A minibinder for nucleoside 2-deoxyribosyltransferase, swap by swap

The surface this binder covers on bacterial nucleoside 2-deoxyribosyltransferase is mostly helical, with aromatic and aliphatic side chains lying among charged and polar ones. The binder meets it with two helices and their adjoining loops, 64 residues in all. Every structure and effect described here comes from computer prediction, and none has been measured.

Target sequence: MIRHVRFNWWGSMRFFIAGIIQGSISELEIHSQEYRIRIREMLKNHFPEAGVFCPIEHHPNSLHYAFEKGQRTFFDLMARAGEADVLVAFLPEASMGTAIEMWEAFQHGRVVLAISPLKENWVVKFLTDAVVNSLEDLEDFITSGELDMLIERKRSSRQQ

Starting binder sequence: GKLSLDNPDDQKELERRFAELLDFFKRMEKLEKESAKAGPATEEDKELFFSEARRMADFLDRFR

The predicted pose of the binder on its target:
């Protein structure tokens, strides 16, 4: 039995970073941007060949979109969330947009990982494969190999 | 089937489906808050959550 994990067979893996819109609170939006950069760095450091999609990088002006374009963008992001291999949701507080993306990933049998203190929130509790309390805990979850094992279990399950 | 964002009738249907999605999460948020008064989420709460979510499953499949 092969006991080592080869990171280069992960090369087509796709991550989706959720938790993008914090409503109209400007200070939270600035703060959330910094956390998204950190999540991307953690993922790229551990999975250097994987794709990491962050909606803010593709839609930096989405808060200024007209209603019709905003609606189209929302449904496109839902579809991309369902097509990712792993959805990573940052939920310091409840977010309906994030919840919908988590539902899409869950429905498609994707790995759903949340960073959230909201242990009794039903979306966080019922739609996730794992929940960590902080970005520091996320870093440990990644570097320890726990995320690798979670992804492996999901892939094995789908190949049956 | 498939809905096109360039078709006005399809745009109205997408708006209606978006409103149903928002209503679903709004209902779940309300139920979550009421359940929290009694303690941690129960198996009955989980069953209710997924029962409501399954009603929405066909709705979401039509975007694919």
């Amino acid at each position: 039995m092969i006991r080592h994990v080869r990171f280069n067979w992960w090369g087509s893996m796709r991550f989706f970073i959720a938790g993008i819109i914090q409503g109209s609170i400007s200070e939270l939006e600035i703060h959330s941007q910094e956390y998204r950069i950190r999540i991307r760095e953690m993922l790229k450091n551990h999975f250097p060949e994987a794709g990491v999609f962050c909606p803010i990088e593709h839609h930096p002006n989405s808060l200024h979109y007209a209603f019709e374009k905003g609606q189209r963008t929302f449904f496109d992001l839902m579809a991309r969330a369902g097509e990712a291999d792993v959805l990573v949701a940052f939920l310091p507080e409840a977010s309906m947009g994030t919840a919908i993306e988590m539902w899409e990933a869950f429905q498609h049998g994707r790995v759903v990982l949340a960073i959230s203190p909201l242990k009794e929130n039903w979306v966080v509790k019922f739609l996730t494969d794992a929940v960590v309390n902080s970005l520091e805990d996320l870093e440990d979850f990644i570097t320890s190999g726990e995320l690798d094992m979670l992804i492996e279990r999901k892939r094995s399950s789908r190949q049956q | 089937g498939k809905l096109s964002l360039d078709n006005p009738d399809d745009q109205k249907e997408l708006e209606r489906r978006f409103a149903e999605l928002l209503d679903f999460f709004k209902r779940m948020e309300k139920l979550e808050k009421e359940s929290a008064k009694a303690g941690p989420a129960t198996e009955e709460d989980k069953e209710l959550f997924f029962s409501e979510a399954r009603r929405m499953a066909d709705f979401l499949d039509r975007f694919r």

Each variant is made from the template, meaning the best design so far, and is compared with it. The starting binder is the first template, and all swaps are in the binder.

Problem: Does A41->F strengthen or weaken the complex with the target?

Solution: It weakens the predicted complex. A41 sits in the loop between the binder's helices, against target W122 and K125. Phenylalanine may be too bulky there, but the variant cannot be placed reliably on the target, so crowding is only an inference.

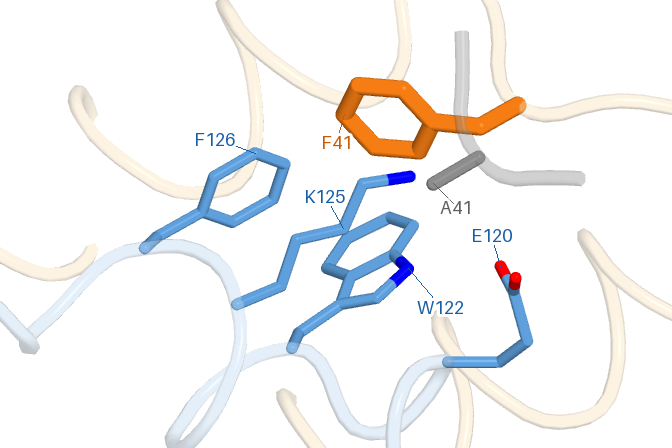
A41->F, with the old side chain in gray, the new one in orange, and target E120, W122, K125 and F126 in blue. In every panel, a dashed line is a polar contact in that particular model; some don't hold up in repeat predictions, and the text doesn't count them.

Problem: Imagine a binder that differs from the template only by Q11->R. How would its affinity compare?

Solution: Predicted affinity is comparable, and the template stays. Q11, in the first helix, only grazes target E68. Arginine could in principle pair with that acid, but the model gives no dependable geometry to show whether it does.

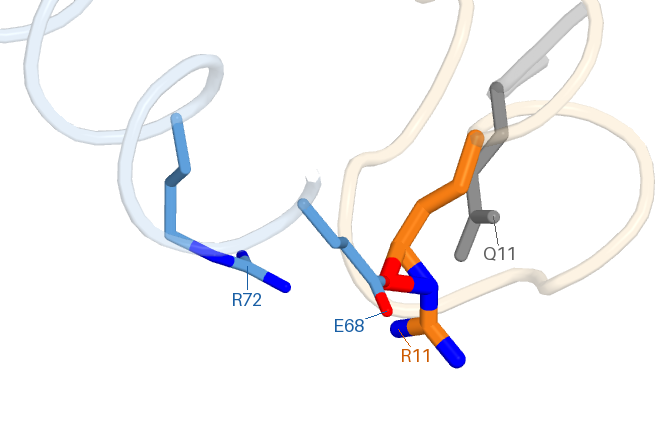
Q11->R beside target E68 and R72.

Problem: Is it true that F49->V would impair recognition of the target?

Solution: True, recognition is predicted to suffer. F49, in the second helix, rests against target W122, F126 and L127. Valine is also hydrophobic but is probably too short to span this cluster, though the variant's placement is uncertain.

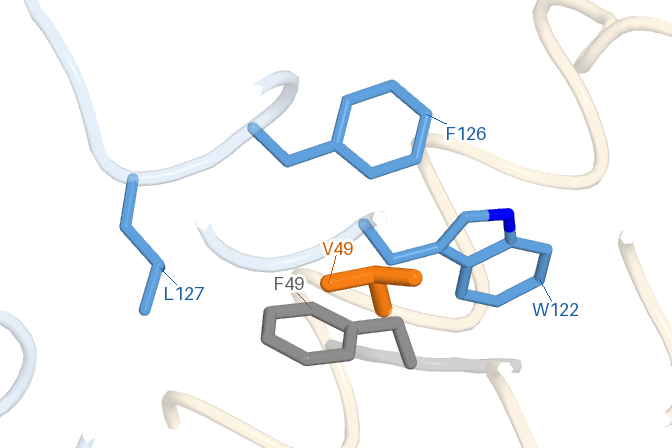
F49->V with target W122, F126 and L127.

Problem: Does the F49->S variant bind more tightly than the template?

Solution: No, predicted binding is weaker. A small polar side chain replaces the ring that meets target W122, F126 and L127, and again no trustworthy bound arrangement emerges. Together, the valine and serine results suggest that this position needs nonpolar bulk.

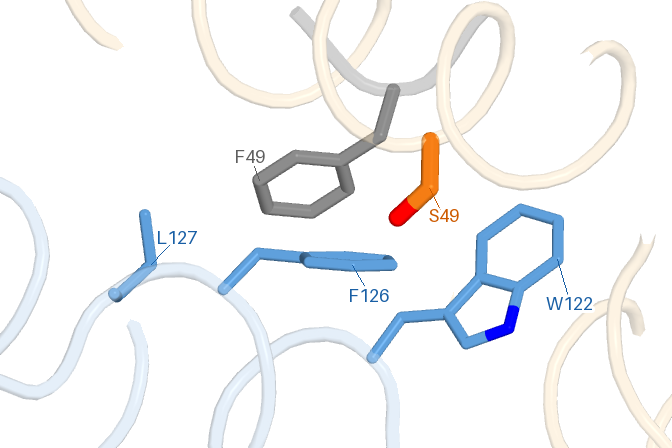
F49->S with target W122, F126 and L127.

Problem: Does A53->M favor or disfavor binding?

Solution: It strongly favors predicted binding, and this variant becomes the template. Both side chains reach from the second helix to target W103, but long, flexible methionine can plausibly cover more of the broad indole ring. Elsewhere, binder R54 gains contact with target W103 and binder L21 with target M96, while binder F18 leaves target F74.

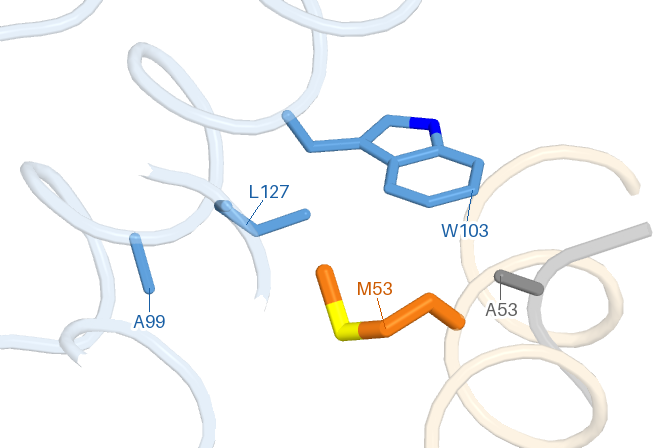
A53->M among target A99, W103 and L127.

Problem: What impact does L22->A have on binding strength?

Solution: Computed binding strength is essentially unaffected, so the swap is not kept. L22, in the first helix, lies against target M96, which alanine hardly reaches. Binder F18 meanwhile picks up target Q71 and F74. Either the leucine contributes little or those contacts make up for it.

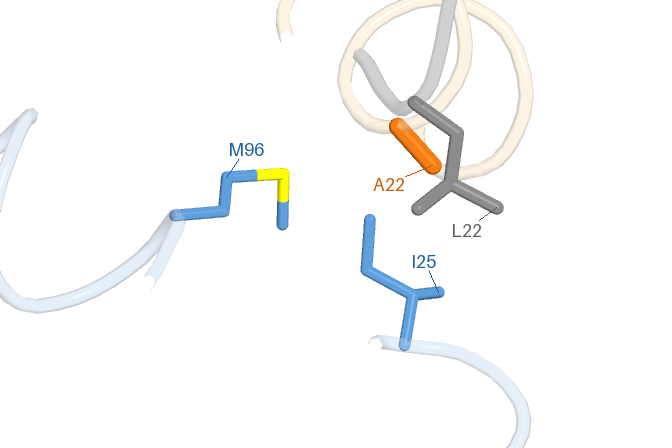
L22->A near target I25 and M96.

Problem: Do D45->V and K46->Y together strengthen or weaken the complex?

Solution: They greatly weaken the modelled complex. Both lie early in the second helix. Valine keeps the aspartate's contact with target W122 and adds F126, while tyrosine meets target F126 as lysine does. These contacts do not explain the loss, and neither swap can be blamed alone.

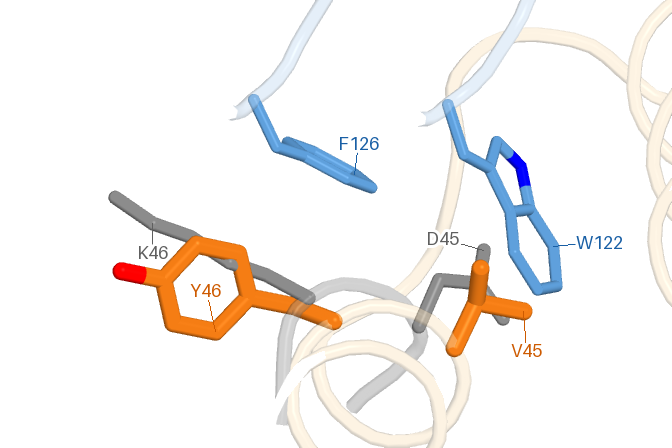
D45->V and K46->Y beside target W122 and F126.

Problem: Suppose the template carries A57->Q and R64->I. How would its affinity compare?

Solution: Expected affinity is roughly unchanged, and neither swap is kept. In the second helix, A57 touches target W103, whereas glutamine touches and hydrogen bonds to both W103 and Q107. At the binder's tail, isoleucine trades the arginine's salt bridge with target E104 for contact with F75. Gain and loss may cancel, or both may be small.

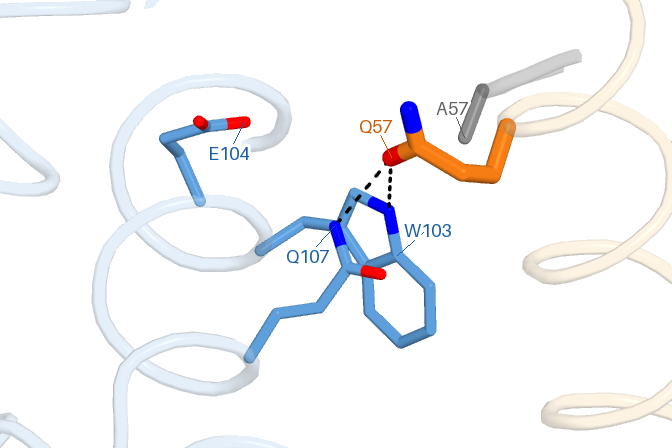
A57->Q with target W103, E104 and Q107.

Problem: L31->Q with L60->S would impair recognition. True?

Solution: True, and the predicted loss is large. L31 in the first helix leans on target W122, but glutamine finds no lasting partner. L60 in the second helix meets target F75 and M78, which serine only brushes. The binder also shifts. Lost hydrophobic packing is a likely cause, though the share of each swap is unknown.

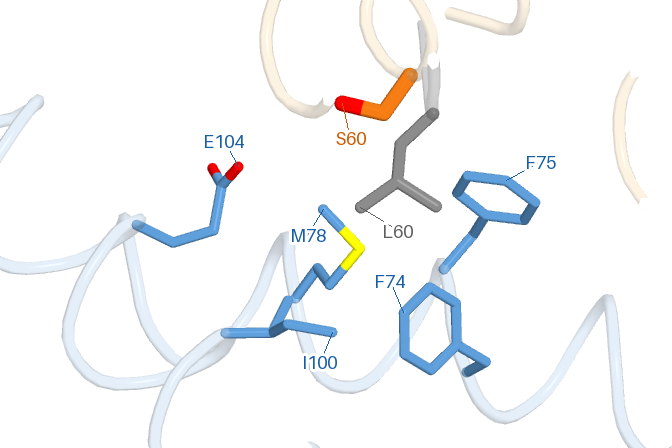
L60->S among target F74, F75, M78, I100 and E104.

Problem: Does the variant with F25->I and R64->V bind more tightly than the template?

Solution: No, modelled binding is far weaker. F25, in the first helix, contacts target M96, A99 and I100, and isoleucine misses A99. Valine at the tail gives up the salt bridge to target E104 with no stable contact in return. Either loss could matter, and this pair does not separate them.

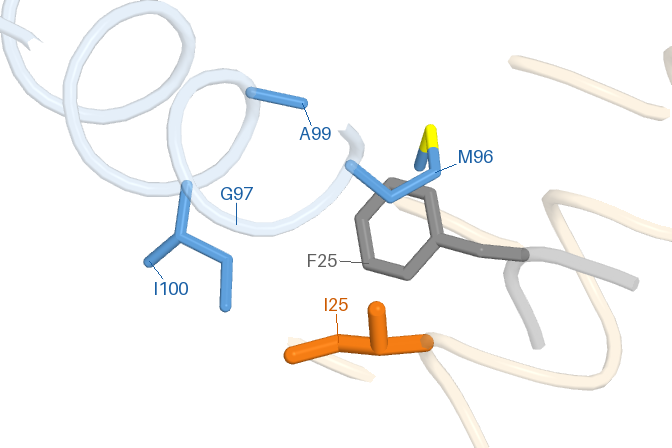
F25->I with target M96, G97, A99 and I100.

Problem: Do F25->W and E32->V together favor or disfavor binding?

Solution: They do neither in the prediction, and the template stands. The binder settles differently, with tryptophan against target F74, M96 and G97. Further along the first helix, valine loses the glutamate's hydrogen bond to the backbone of target W122, but meets A94, S95 and V123 and bonds through its own backbone to target N121. The new contacts seem to compensate for the old.

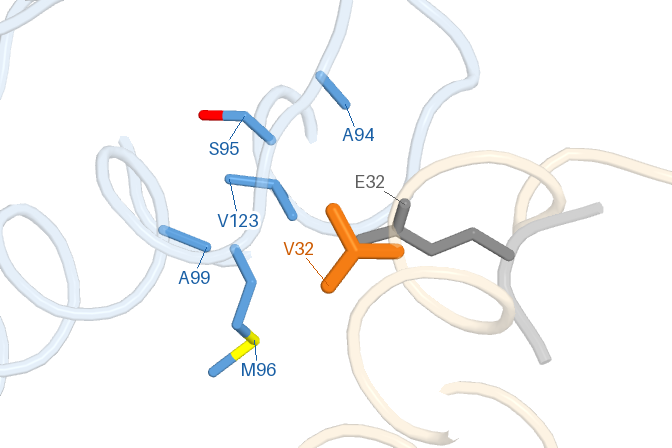
E32->V near target A94, S95 and V123, with the old binder laid onto the new pose.

Problem: How does F25->L affect binding strength?

Solution: Predicted binding strength falls sharply. Leucine keeps target M96 but loses A99 and I100, and binder L21 and L22 both come away from target M96. This single swap suggests that being hydrophobic is not enough at position 25. A need for a large aromatic ring would also fit the paired variants with isoleucine and tryptophan.

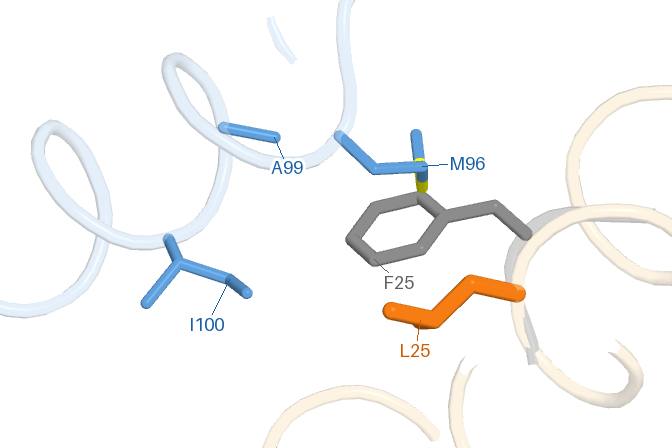
F25->L with target M96, A99 and I100.

Problem: Do L22->A and M56->F strengthen or weaken the complex?

Solution: They strengthen the predicted complex, and both enter the template. Alanine here still touches target M96, and phenylalanine in the second helix takes over the methionine's contact with target I100. Since L22->A alone is neutral on the same template, the gain probably comes from M56->F, by itself or with the alanine's help. Its flat ring may offer the target's isoleucine a broader surface.

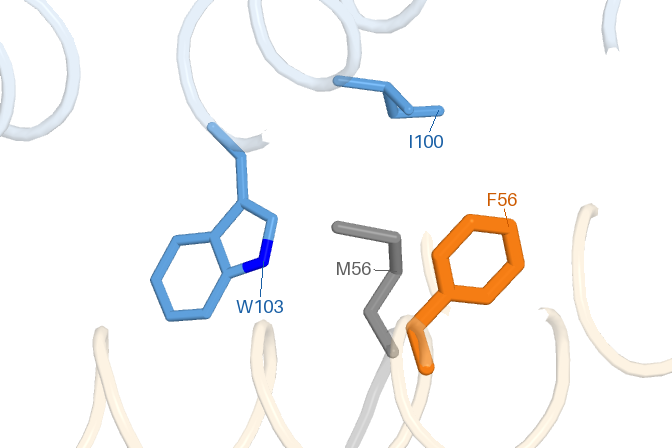
M56->F beside target I100 and W103.

Problem: Picture the template with F18->H and L21->N. How would its affinity compare?

Solution: Predicted affinity is much lower. In the first helix, F18 contacts target F74, and L21 contacts target M96 and I100. After the swaps the binder moves, leaving histidine against target F67 and asparagine only skimming F67 and Q71. The more polar pair appears poorly suited to this oily patch, though the two effects cannot be separated.

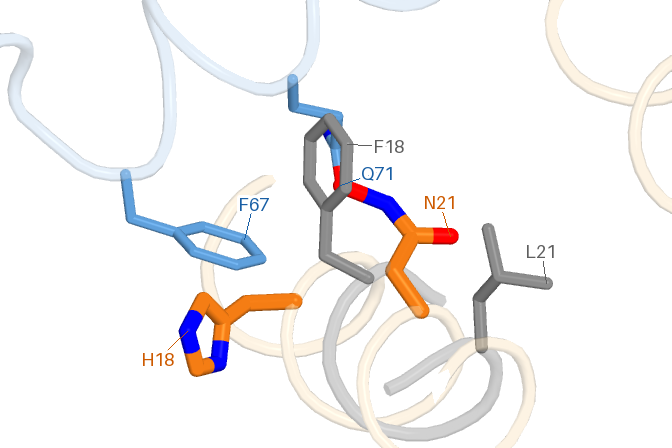
F18->H and L21->N near target F67 and Q71, with the old binder overlaid on the new pose.

Problem: Is it true that A57->S would impair recognition?

Solution: Not true; predicted recognition holds steady, and alanine stays. Serine preserves the contact with target W103 and adds a hydrogen bond to it. Such a bond may do little more than replace one made with water, which could apply to glutamine here as well.

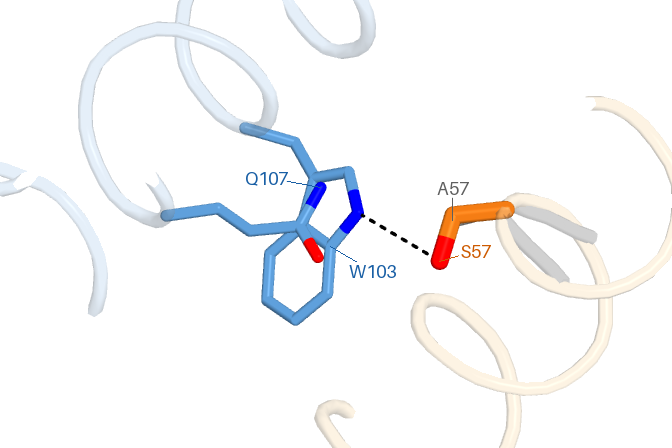
A57->S beside target W103 and Q107.

Problem: Does the F50->Y variant bind more tightly than the template?

Solution: No, computed binding is essentially unchanged, and the swap is not kept. F50, in the second helix, lies among target W103, F106, F126 and L127. Tyrosine drops L127 but hydrogen bonds to the backbone of target F126, while binder R64 loses its salt bridge. The ring common to both side chains probably does most of the work.

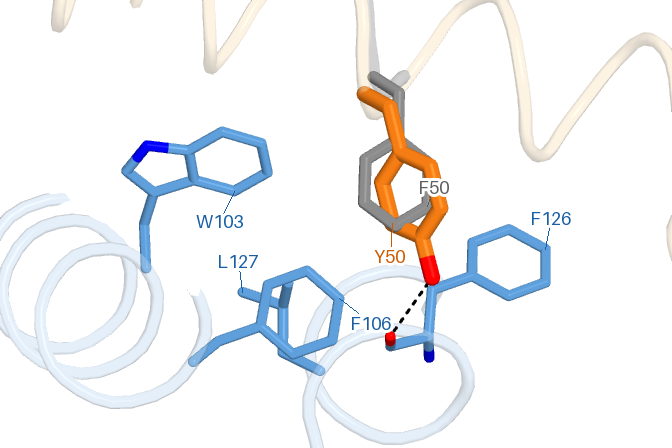
F50->Y among target W103, F106, F126 and L127.

Problem: Do L5->N and F18->E favor or disfavor binding?

Solution: They strongly disfavor it in the model. L5, in the binder's opening loop, covers target Q71, R72 and F75, while F18 meets target F74. Neither replacement holds a contact, the binder shifts, and the salt bridge from binder D6 to target R72 disappears. The two nonpolar residues may jointly secure this end of the interface.

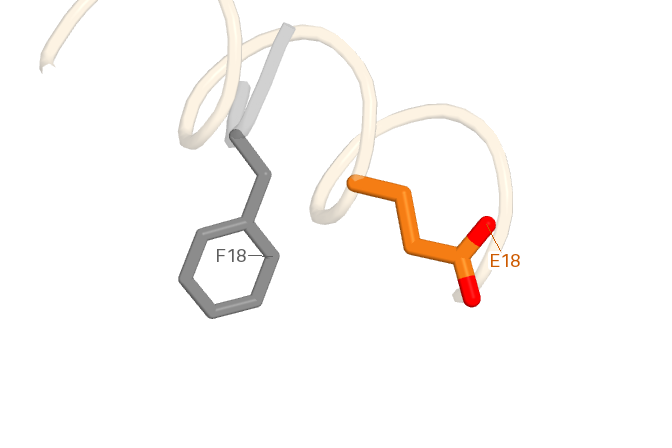
F18->E, with the old binder laid onto the new pose and no target residue near enough to draw.

Problem: What do L48->H and F63->Y do to binding strength?

Solution: Predicted binding strength decreases. Both second-helix positions keep their partners, target W122 and F75 respectively, and the tyrosine's backbone adds a hydrogen bond to target Q71. However, the binder moves and its L5 loses target Q71, R72 and F75. That loss may outweigh the added bond, but which swap causes it is unclear.

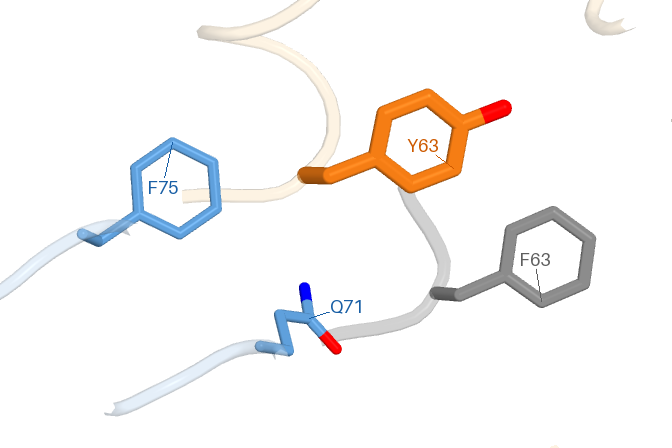
F63->Y near target Q71 and F75, with the old binder overlaid on the new pose.

Problem: Does P40->G strengthen or weaken the complex?

Solution: It strengthens the predicted complex and is carried forward. In the loop between the helices, proline only grazes target K125, and glycine only grazes target E120. Binder L48 also loses contact with target W122, so the contacts do not account for the gain. A more flexible loop might let the helices seat better.

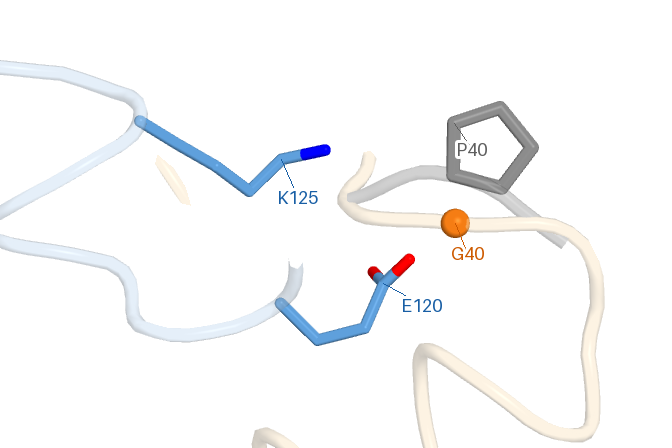
P40->G near target E120 and K125.

The best design overall carries L22->A, P40->G, A53->M and M56->F. It ranks far above the starting binder, and its interface is predicted with confidence.

Final binder sequence: GKLSLDNPDDQKELERRFAELADFFKRMEKLEKESAKAGGATEEDKELFFSEMRRFADFLDRFR

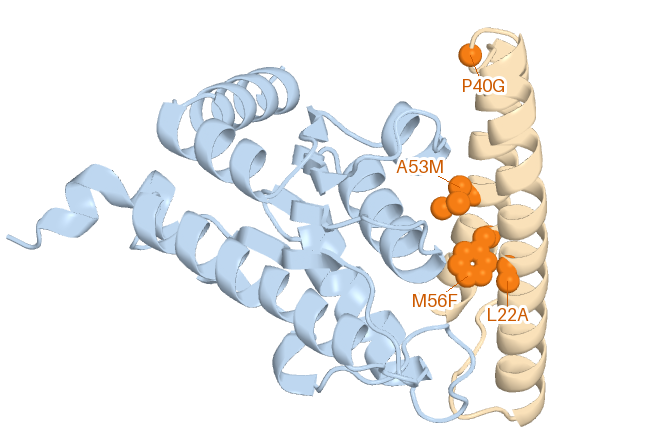
The final complex, with the target in pale blue, the binder in pale orange, and side chains that differ from the start as orange spheres.

For this target, the predictions favor a broad hydrophobic face spread over both binder helices. They want a large aromatic side chain at position 25, against target M96 and A99, and phenylalanine at 49, against target W122, F126 and L127. Methionine is much preferred to alanine at 53, facing target W103, and phenylalanine appears to suit 56, facing target I100. Position 50 accepts phenylalanine or tyrosine, and 22 and 57 can be small. In the connecting loop, glycine is favored over proline at 40, and alanine over phenylalanine at 41.

On the less direct evidence of paired swaps, the predictions also favor keeping binder L5, F18, L21, L31 and L60 nonpolar, and leaving the D45 and K46 pair and the L48 and F63 pair as they are. They argue against replacing the rings at 25 and 49 with smaller side chains, and against counting on extra hydrogen bonds from 50 or 57, which bring no clear predicted gain.